# Side-chain changes in a nanobody against a Bacillus helix bundle

The target is a four-helix bundle protein from the Bacillus cereus group, possibly one domain of a larger chain. Its site is a mostly helical surface that mixes hydrophobic and charged side chains. Nothing here is measured in an assay: structures and effects on binding alike are model predictions.

Target sequence: MIDVKDPVFISYCESLIDKTYKILPLYEEKNVGLASNIESLVIEVFGLHRVIDKLRLSAEYVTLVSTLKALEIYIKEDVISHREIKREVFKCIGLIKKIREVAMQSGE

Starting nanobody: EVQLQASGGGLVQAGGSLRLSCAASRSLSSMELMGWYRQAPGKQRELVASIWSDGVTFYPDSVKGRFAISRDNAENTVYLQMNSLKPEDTAVYYCNTWDKGGNAFWGQGTQVTVSS

Structure prediction before any mutation:
Amino acid sequence: MIDVKDPVFISYCESLIDKTYKILPLYEEKNVGLASNIESLVIEVFGLHRVIDKLRLSAEYVTLVSTLKALEIYIKEDVISHREIKREVFKCIGLIKKIREVAMQSGE
Amino acid sequence: EVQLQASGGGLVQAGGSLRLSCAASRSLSSMELMGWYRQAPGKQRELVASIWSDGVTFYPDSVKGRFAISRDNAENTVYLQMNSLKPEDTAVYYCNTWDKGGNAFWGQGTQVTVSS
């Protein structure tokens, strides 16, 4: 279980990266729960601003939540290709890594 | 469902100003986060301003001090005041909003063109 409070946020970012990567195999196997999985991730990530107030000032965070929501919609509407999903998933991972990098620099 | 209508774009000379509007079909009091994004040809969509329900704002360095986001709950409208415009600001501008439940809505874009 990931504690979303300050002391474990870097470890939590790594868990988010893992969850985000999992979108790809779920898409490839045509898992019927993929859209629900992304929806849960969006709710989880959007909710972080209520616990970690500093995220509200992060362009990477606001972009991340918006990108994940767009993926959910595209999957539900079946209007996105495998190449496009891969691109957007890696974009999200890059945003999480940037958020983690900033936290690591601040955590000294 | 929330419908967003962005307007106010146009052609303007460098150094000029424009004010964009994003009218919502439902009350802004139910919205948690509102933002403006832009996308130039061949580039990814980027955030240019955001405002939270309690008034906290964020601007990236590229527009800080030149752009101002505001909201008018009585008019259900979010504004983007753009001053000291540069050719680099040329893009299609989009607004979006998030409700408290984590649902997000996007508006149609409005073209802003800044001539040198």
């Amino acid at each position: 279980m990931i504690d979303v409070k300050d002391p474990v946020f870097i470890s939590y970012c790594e868990s988010l990266i893992d969850k985000t990567y999992k979108i790809l195999p779920l898409y490839e196997e045509k898992n019927v729960g993929l859209a629900s999985n992304i929806e849960s991730l969006v709710i989880e990530v959007f909710g972080l601003h209520r616990v970690i107030d500093k995220l509200r000032l992060s362009a990477e965070y606001v972009t991340l939540v918006s990108t994940l929501k767009a993926l959910e919609i595209y999957i539900k509407e079946d209007v996105i290709s495998h190449r496009e999903i891969k691109r957007e998933v890696f974009k999200c991972i890059g945003l999480i890594k940037k958020i983690r990098e900033v936290a690591m620099q601040s955590g000294e | 469902e929330v419908q967003l209508q962005a307007s106010g774009g146009g052609l303007v000379q460098a150094g000029g100003s424009l004010r964009l509007s994003c009218a919502a079909s439902r009350s802004l009091s139910s919205m948690e986060l509102m933002g403006w994004y832009r996308q130039a040809p061949g580039k990814q969509r980027e955030l240019v301003a955001s405002i939270w329900s309690d008034g906290v704002t964020f601007y990236p360095d590229s527009v800080k001090g030149r752009f101002a986001i505001s909201r008018d709950n009585a008019e259900n409208t979010v504004y983007l005041q753009m001053n000291s415009l540069k050719p680099e600001d040329t893009a299609v501008y989009y607004c979006n909003t998030w409700d408290k439940g984590g649902n997000a809505f996007w508006g149609q874009g409005t073209q802003v063109t800044v001539s040198s």

Numbering runs sequentially along each chain, not by an antibody scheme. Every change is made in the binder, and each round is compared with the baseline, the best design so far.

At the start, binder Glu32 in the CDR1 loop meets target His49 and Arg50. In CDR2, binder Trp52 lies against target Phe46, His49, Arg56 and Tyr61, while in CDR3, binder Trp98 reaches target Val42, Phe46, Val65 and Lys69.

## Round 1

For tryptophan 98 to phenylalanine with glycine 102 to alanine, both in CDR3, the model expects binding to rise sharply. The smaller ring keeps target Phe46, Val65 and Lys69, trading Val42 for Ser66. Where glycine only grazed the surface, alanine rests against target Ile43 and Phe46, and its backbone hydrogen-bonds to Lys69. The pair may fit this largely hydrophobic patch more snugly, and both changes enter the baseline.

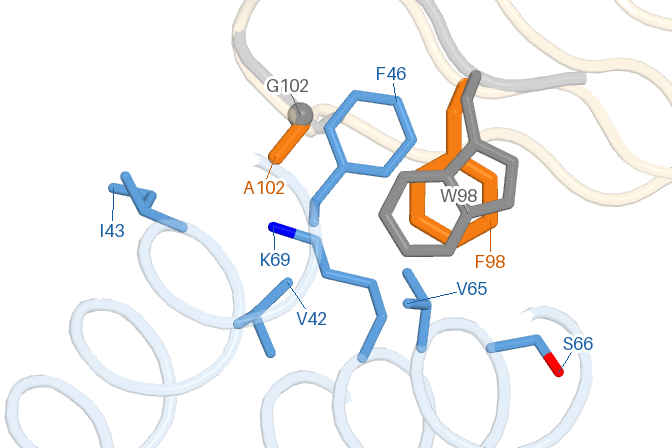
Tryptophan 98 to phenylalanine and glycine 102 to alanine near target Ile43, Phe46 and Lys69, with old side chains gray, new ones orange and target residues blue. Here and below, any dashes link polar atoms that lie close in one sampled model; only those that persist from model to model count as bonds in the text.

## Round 2

Incorporating tryptophan 52 to asparagine and aspartate 54 to tyrosine in CDR2 is predicted to reduce affinity greatly. The changes remove the broad ring that lay against target Phe46, His49, Arg56 and Tyr61, along with the aspartate's salt bridge to Arg56. The variant cannot be placed reliably, so its contacts are unknown. The baseline stands.

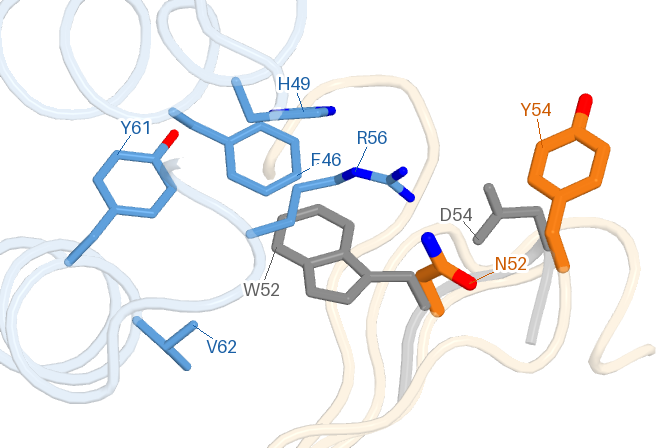
Tryptophan 52 to asparagine and aspartate 54 to tyrosine, laid onto the earlier pose beside target Phe46, His49 and Arg56.

## Round 3

The form with leucine 33 to tyrosine in CDR1 and phenylalanine 58 to tyrosine in CDR2 is modelled to grip the target less tightly. Binder Tyr33 keeps leucine's partners, target Phe46 and Val62, but binder Tyr58 retains only Ala59 and loses Leu57. The backbone bond from binder Ala102 also disappears. Polar hydroxyls may suit these nonpolar neighbours poorly, and neither change is kept.

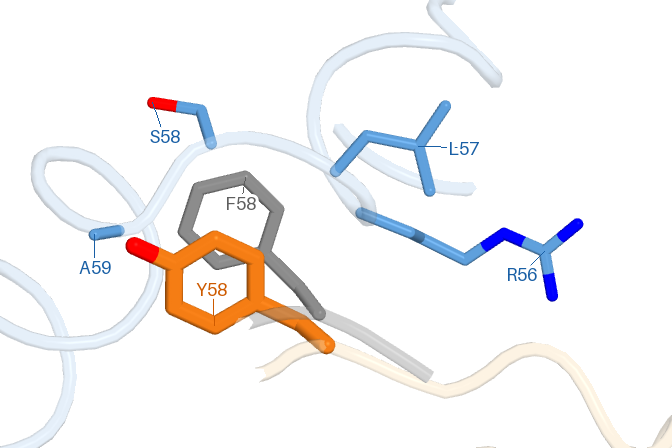
Phenylalanine 58 to tyrosine beside target Leu57 and Ala59.

## Round 4

The mutant with valine 56 to glutamate in CDR2 and lysine 100 to glutamate in CDR3 is expected to bind less avidly than the baseline. Binder Glu56 turns simple packing into a salt bridge with target Arg56 and reaches Leu57. Position 100, however, loses its backbone hydrogen bond to target Arg50, and binder Glu32 leaves target Phe46. Complementary charge apparently cannot offset the losses, so both changes are dropped.

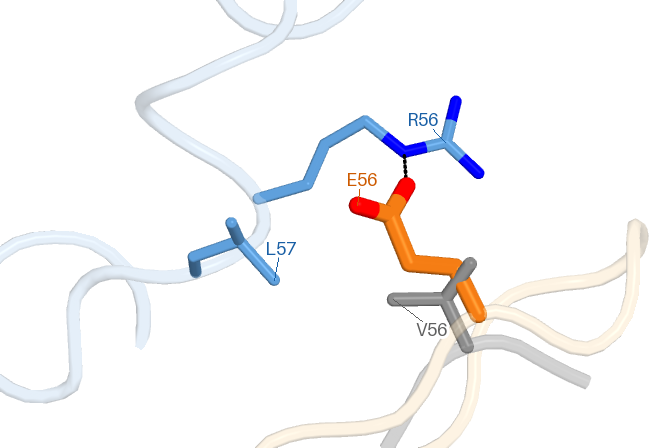
Valine 56 to glutamate beside target Arg56 and Leu57.

## Round 5

For phenylalanine 58 to methionine with lysine 100 to arginine, the model expects binding to rise substantially. The flexible methionine keeps target Leu57 and Ala59 and adds Ser58 and Val62, perhaps following the surface better than a rigid ring. Arginine preserves the backbone bond to target Arg50. The visible gains centre on position 58, though the changes are not separated. Both join the baseline.

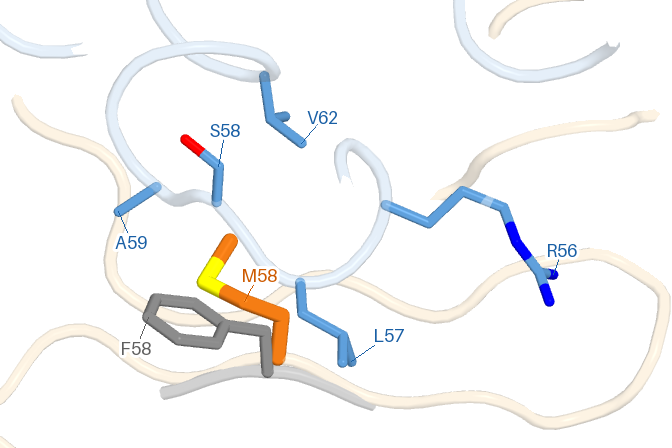
Phenylalanine 58 to methionine near target Leu57, Ser58, Ala59 and Val62.

## Round 6

Incorporating glutamate 32 to threonine in CDR1 and serine 50 to alanine in CDR2 is predicted to leave affinity about the same. Threonine still touches target Phe46 but gives up the hydrogen bond to His49 and the salt bridge to Arg50. Alanine, like serine, just brushes target Val62. Those polar links may be worth little overall, or a new contact between binder framework Gln44 and target Arg87 may compensate. The baseline is unchanged.

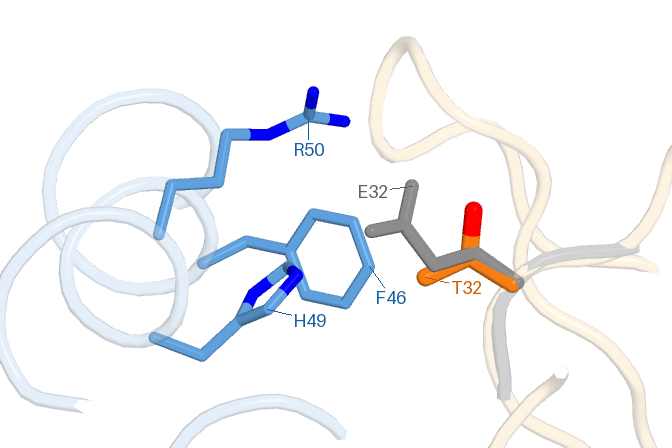
Glutamate 32 to threonine near target Phe46, His49 and Arg50.

## Round 7

The form combining methionine 31 to phenylalanine in CDR1 with aspartate 54 to serine, valine 56 to alanine and methionine 58 to serine in CDR2 is modelled to grip more tightly. Position 31 has no stable contact either way. Binder Ser54 surrenders the salt bridge to target Arg56, while binder Ala56 still leans on that arginine.

Binder Ser58 holds target Leu57, Ser58 and Ala59 but releases Val62, which binder Ser50 and Trp52 now meet. Smaller side chains may let CDR2 settle closer, although binder Glu32 and Ala102 shed some packing. All four changes are carried forward.

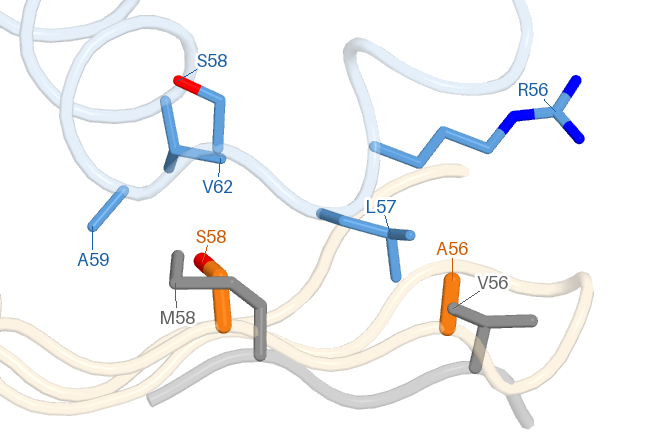
Methionine 58 to serine and valine 56 to alanine along target Arg56, Leu57, Ser58 and Ala59.

## Round 8

The mutant with threonine 57 to methionine and serine 58 to tyrosine is expected to bind far less avidly than the baseline. The threonine only skimmed target Arg56 and Leu57, while the serine sat against Leu57, Ser58 and Ala59. Added bulk could crowd CDR2, but no dependable pose emerges to confirm this. Neither change is kept.

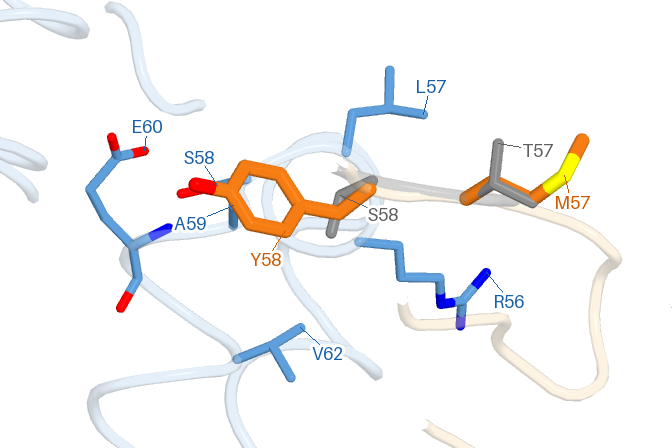
Serine 58 to tyrosine and threonine 57 to methionine, laid onto the earlier pose near target Arg56, Leu57 and Ala59.

## Round 9

For serine 50 to leucine, tryptophan 52 to glutamate, serine 58 to threonine and arginine 100 to glutamine, the model expects binding to fall steeply. The binder shifts, and its Leu50 meets target Arg56 instead of Val62. Binder Glu52 forms a salt bridge with target Arg56 but abandons the ring's other partners.

Binder Thr58 keeps only target Leu57, position 100 loses its bond to target Arg50, and binder framework Tyr37 parts from target Ser66. A charge pair seems a poor substitute for broad packing. The baseline stands.

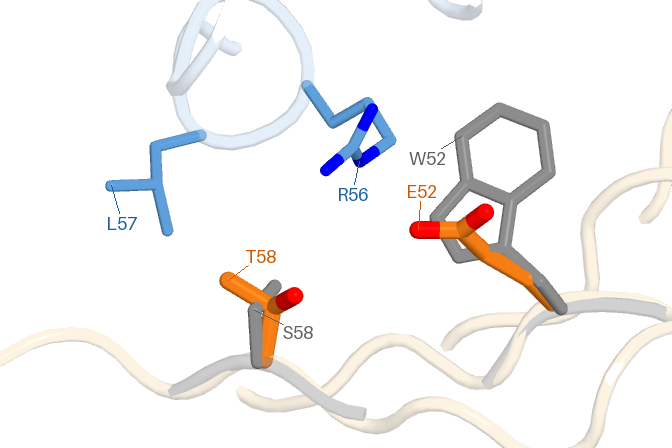
Tryptophan 52 to glutamate and serine 58 to threonine near target Arg56 and Leu57, with the old binder laid onto the new pose.

## Round 10

Incorporating tyrosine 59 to phenylalanine in CDR2, with phenylalanine 98 to tyrosine, aspartate 99 to leucine and alanine 102 to aspartate in CDR3, is predicted to reduce affinity markedly. Position 59 stays peripheral, binder Tyr98 trades target Ser66 for Val42, and binder Leu99 finds no lasting partner.

Binder Asp102 keeps the backbone bond to target Lys69 but leaves Phe46, an unlikely neighbour for a carboxylate. Binder Leu33 also loses that ring, and binder Arg100 loses its backbone bond. All four changes are discarded.

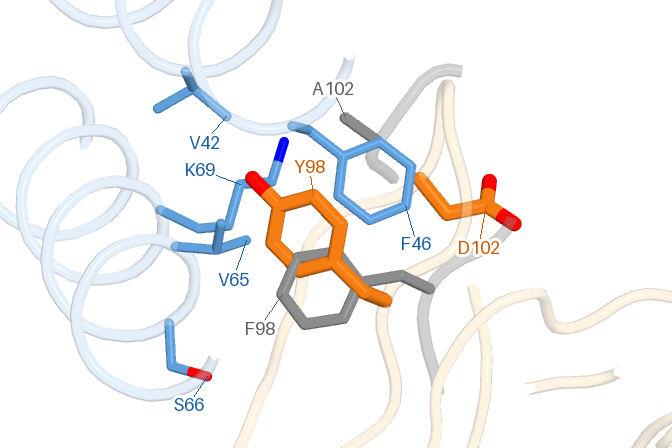
Phenylalanine 98 to tyrosine and alanine 102 to aspartate near target Val42, Phe46 and Lys69.

## Round 11

The form with serine 58 to leucine and aspartate 99 to tyrosine is modelled to grip much less tightly. Leucine keeps target Leu57 and gains Val62 but loses Ser58 and Ala59, while the tyrosine makes no stable contact. Nearby binder Ser50 and Ala56 lose their packing, suggesting that the branched leucine unsettles CDR2. The baseline stays.

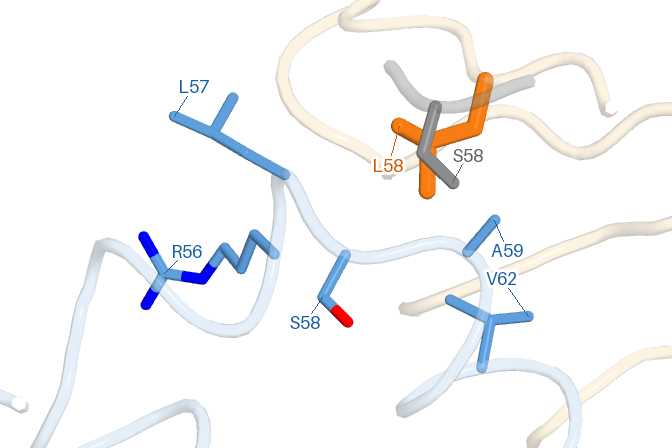
Serine 58 to leucine near target Leu57, Ala59 and Val62.

## Round 12

The mutant with threonine 57 to aspartate, serine 58 to aspartate, phenylalanine 98 to tyrosine and alanine 102 to glycine is expected to bind far less avidly. It puts acids where CDR2 met target Leu57 and Ala59, adds a hydroxyl to the CDR3 ring and removes a methyl that touched target Phe46. With no trustworthy pose, the cause remains open, and nothing is carried forward.

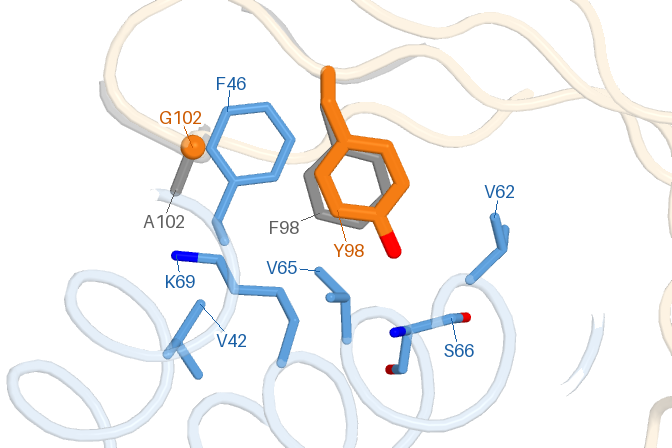
Phenylalanine 98 to tyrosine and alanine 102 to glycine near target Phe46, Val65 and Lys69.

## Round 13

For serine 50 to threonine in CDR2 with asparagine 103 to leucine in CDR3, the model expects binding to fall sharply. Threonine still meets target Val62, but binder Ala56 loses target Arg56, and binder Ser58 loses target Ser58 and Ala59. The extra methyl may prop the loop away. Leucine gives up asparagine's faint contact with target Lys69. Both changes are dropped.

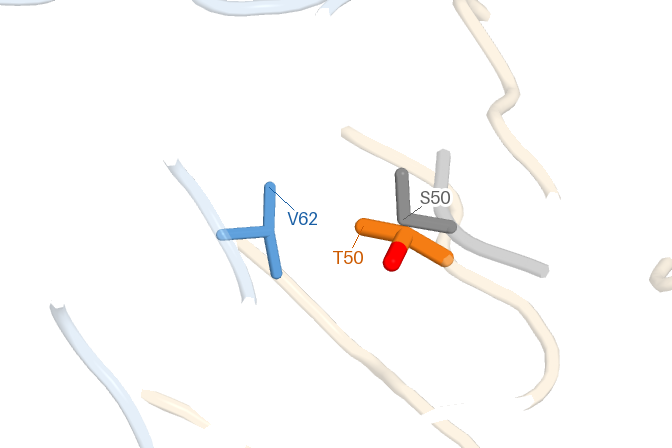
Serine 50 to threonine beside target Val62.

## Round 14

Incorporating aspartate 99 to tryptophan and alanine 102 to aspartate is predicted to reduce affinity greatly. The old aspartate grazed target Phe46, and the tryptophan finds no consistent partner. Binder Asp102 loses both Phe46 and the backbone bond to Lys69 on the target. Binder Glu32 also loses its bond to target His49, so the disturbance appears to spread beyond CDR3. The baseline stands.

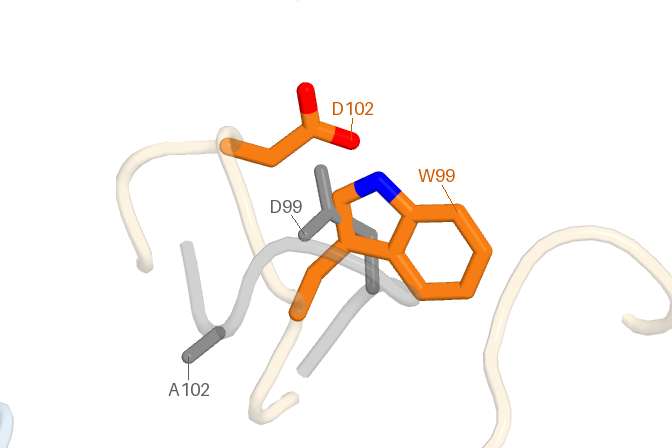
Alanine 102 to aspartate and aspartate 99 to tryptophan, with the old binder laid onto the new pose and no target residue near enough to draw.

## Round 15

The form with glutamate 32 to glutamine and alanine 102 to arginine is modelled to grip far less tightly. Glutamine touches target Phe46 but loses the links to His49 and Arg50. Arginine keeps the backbone bond to target Lys69 while moving from Phe46 to Ile43, and binder Arg100 loses its own backbone bond. Because round 6 tolerated losing the glutamate's links, the bulky, charged arginine is the likelier cause. Neither change is kept.

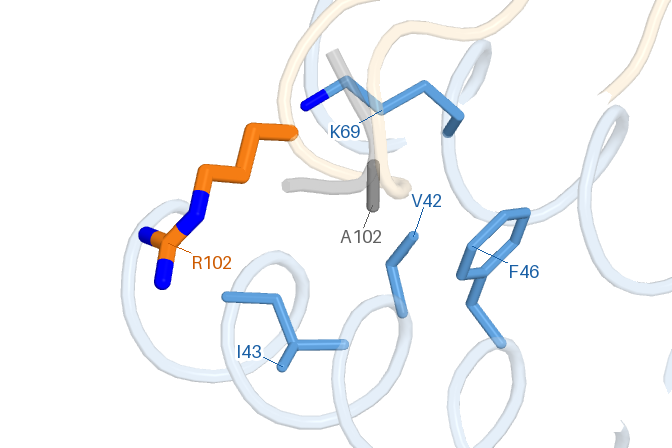
Alanine 102 to arginine near target Ile43, Phe46 and Lys69.

## Round 16

The mutant with leucine 33 to tyrosine and alanine 102 to glutamate is expected to bind much less avidly than the baseline. Both original side chains rested on target Phe46, and both replacements are larger and more polar. That mismatch is only an inference, since the model finds no reliable placement. The baseline is retained.

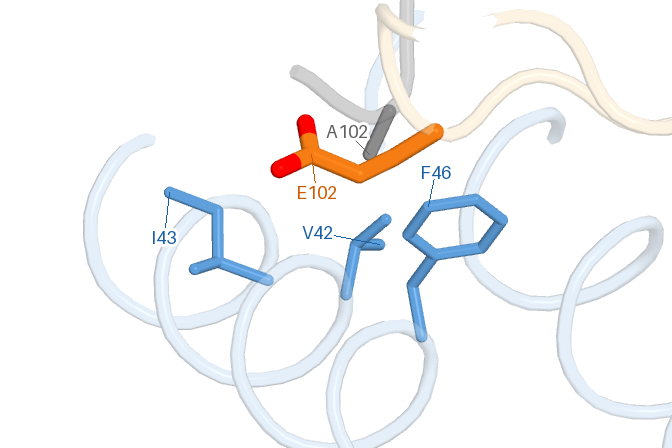
Alanine 102 to glutamate near target Val42, Ile43 and Phe46.

## Round 17

For tryptophan 52 to methionine with alanine 102 to aspartate, the model expects binding to fall steeply. Methionine keeps target His49, Arg56 and Val62 but loses Phe46, Tyr61 and the hydrogen bond to the Arg56 backbone, which its side chain cannot donate.

The pose shifts, leaving binder Asp102 paired with target Lys76 but close to the like-charged Glu72. Binder Glu32 switches its salt bridge from target Arg50 to Arg56. The new pairings apparently cannot replace the lost fit, and both changes are discarded.

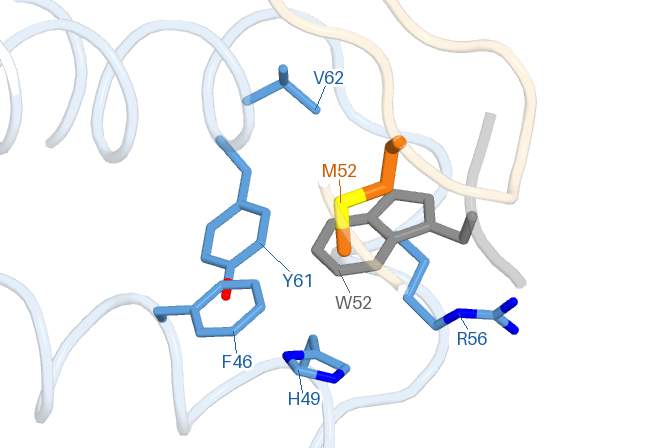
Tryptophan 52 to methionine near target Phe46, His49, Arg56 and Tyr61.

## Round 18

Incorporating serine 58 to glycine and arginine 100 to lysine is predicted to leave affinity essentially unaltered. Glycine gives up serine's packing and only skims target Arg56 and Leu57. Lysine keeps the backbone bond to target Arg50 without arginine's close approach of like charges. Either the effects cancel or neither matters much. The baseline stays.

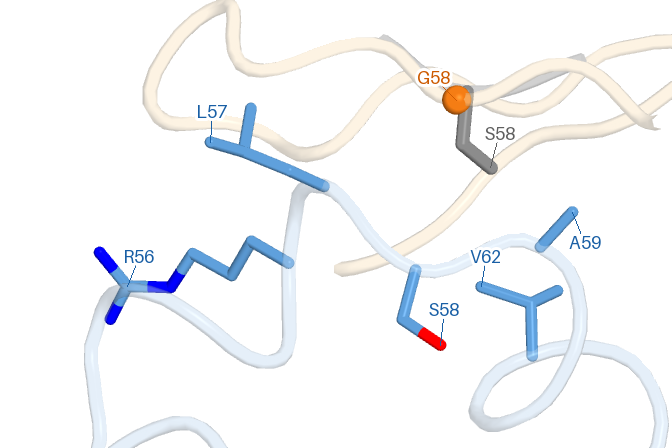
Serine 58 to glycine near target Arg56, Leu57 and Ala59.

## Round 19

The form with leucine 33 to histidine and serine 50 to threonine is modelled to grip far less tightly. The more polar histidine still meets target Phe46 and Val62, and threonine still meets Val62. Binder Ala56 and Ser58 lose the same contacts as in round 13, strengthening the suspicion that threonine 50 displaces CDR2. Neither change is kept.

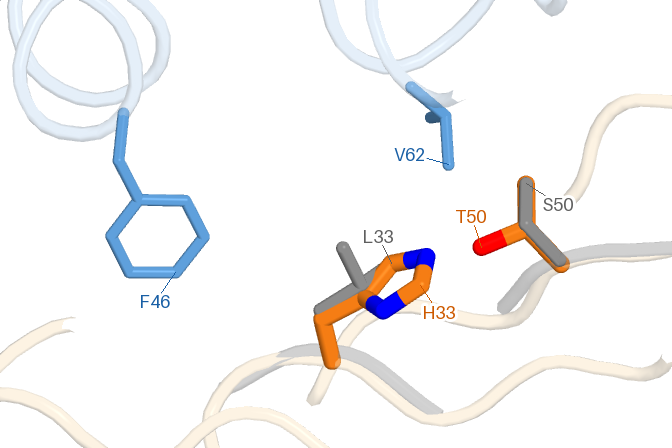
Leucine 33 to histidine and serine 50 to threonine beside target Phe46 and Val62.

## The resulting design

The best design is the baseline from round 7, predicted to bind far better than the start, with a confidently modelled interface. It differs from the starting binder at Phe31, Ser54, Ala56, Ser58, Phe98, Arg100 and Ala102.

Final sequence: EVQLQASGGGLVQAGGSLRLSCAASRSLSSFELMGWYRQAPGKQRELVASIWSSGATSYPDSVKGRFAISRDNAENTVYLQMNSLKPEDTAVYYCNTFDRGANAFWGQGTQVTVSS

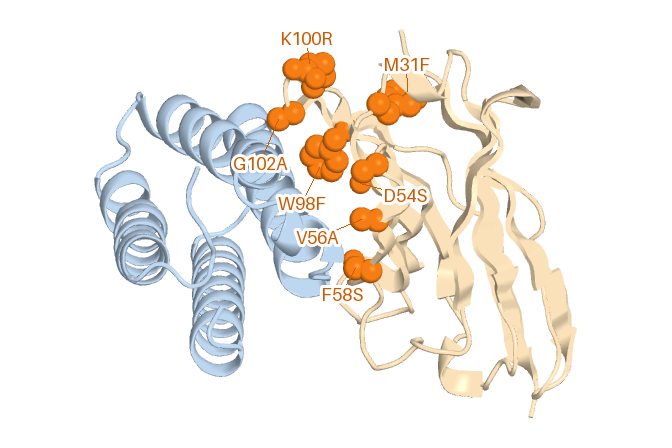
The final complex, with the target pale blue, the binder pale orange and side chains that differ from the start as orange spheres.

## What this target wants

The predictions favor close, largely hydrophobic packing around target Phe46 and Val62, carried by binder Leu33, Trp52, Phe98 and Ala102. Tryptophan at 52 offers both a broad ring and a hydrogen bond to the target Arg56 backbone. Binder framework Tyr37 and Leu47 add support at target Ser66 and Val62, respectively.

In the binder's CDR2, the predictions favor serine or alanine at 50 and small residues at 54, 56 and 58, although methionine at 58 also features in a gain. Binder position 100 suits arginine or lysine, both of which preserve the backbone bond to target Arg50. The polar links of binder Glu32 appear negotiable.

The predictions disfavor replacing binder Trp52, charge at 102, polar rings at 33, threonine or leucine at 50, tyrosine at 58 or 98, and large hydrophobic residues at 99. New salt bridges do not rescue variants that lose packing or backbone bonds. Since every round combines changes, these preferences are inferences from recurring patterns.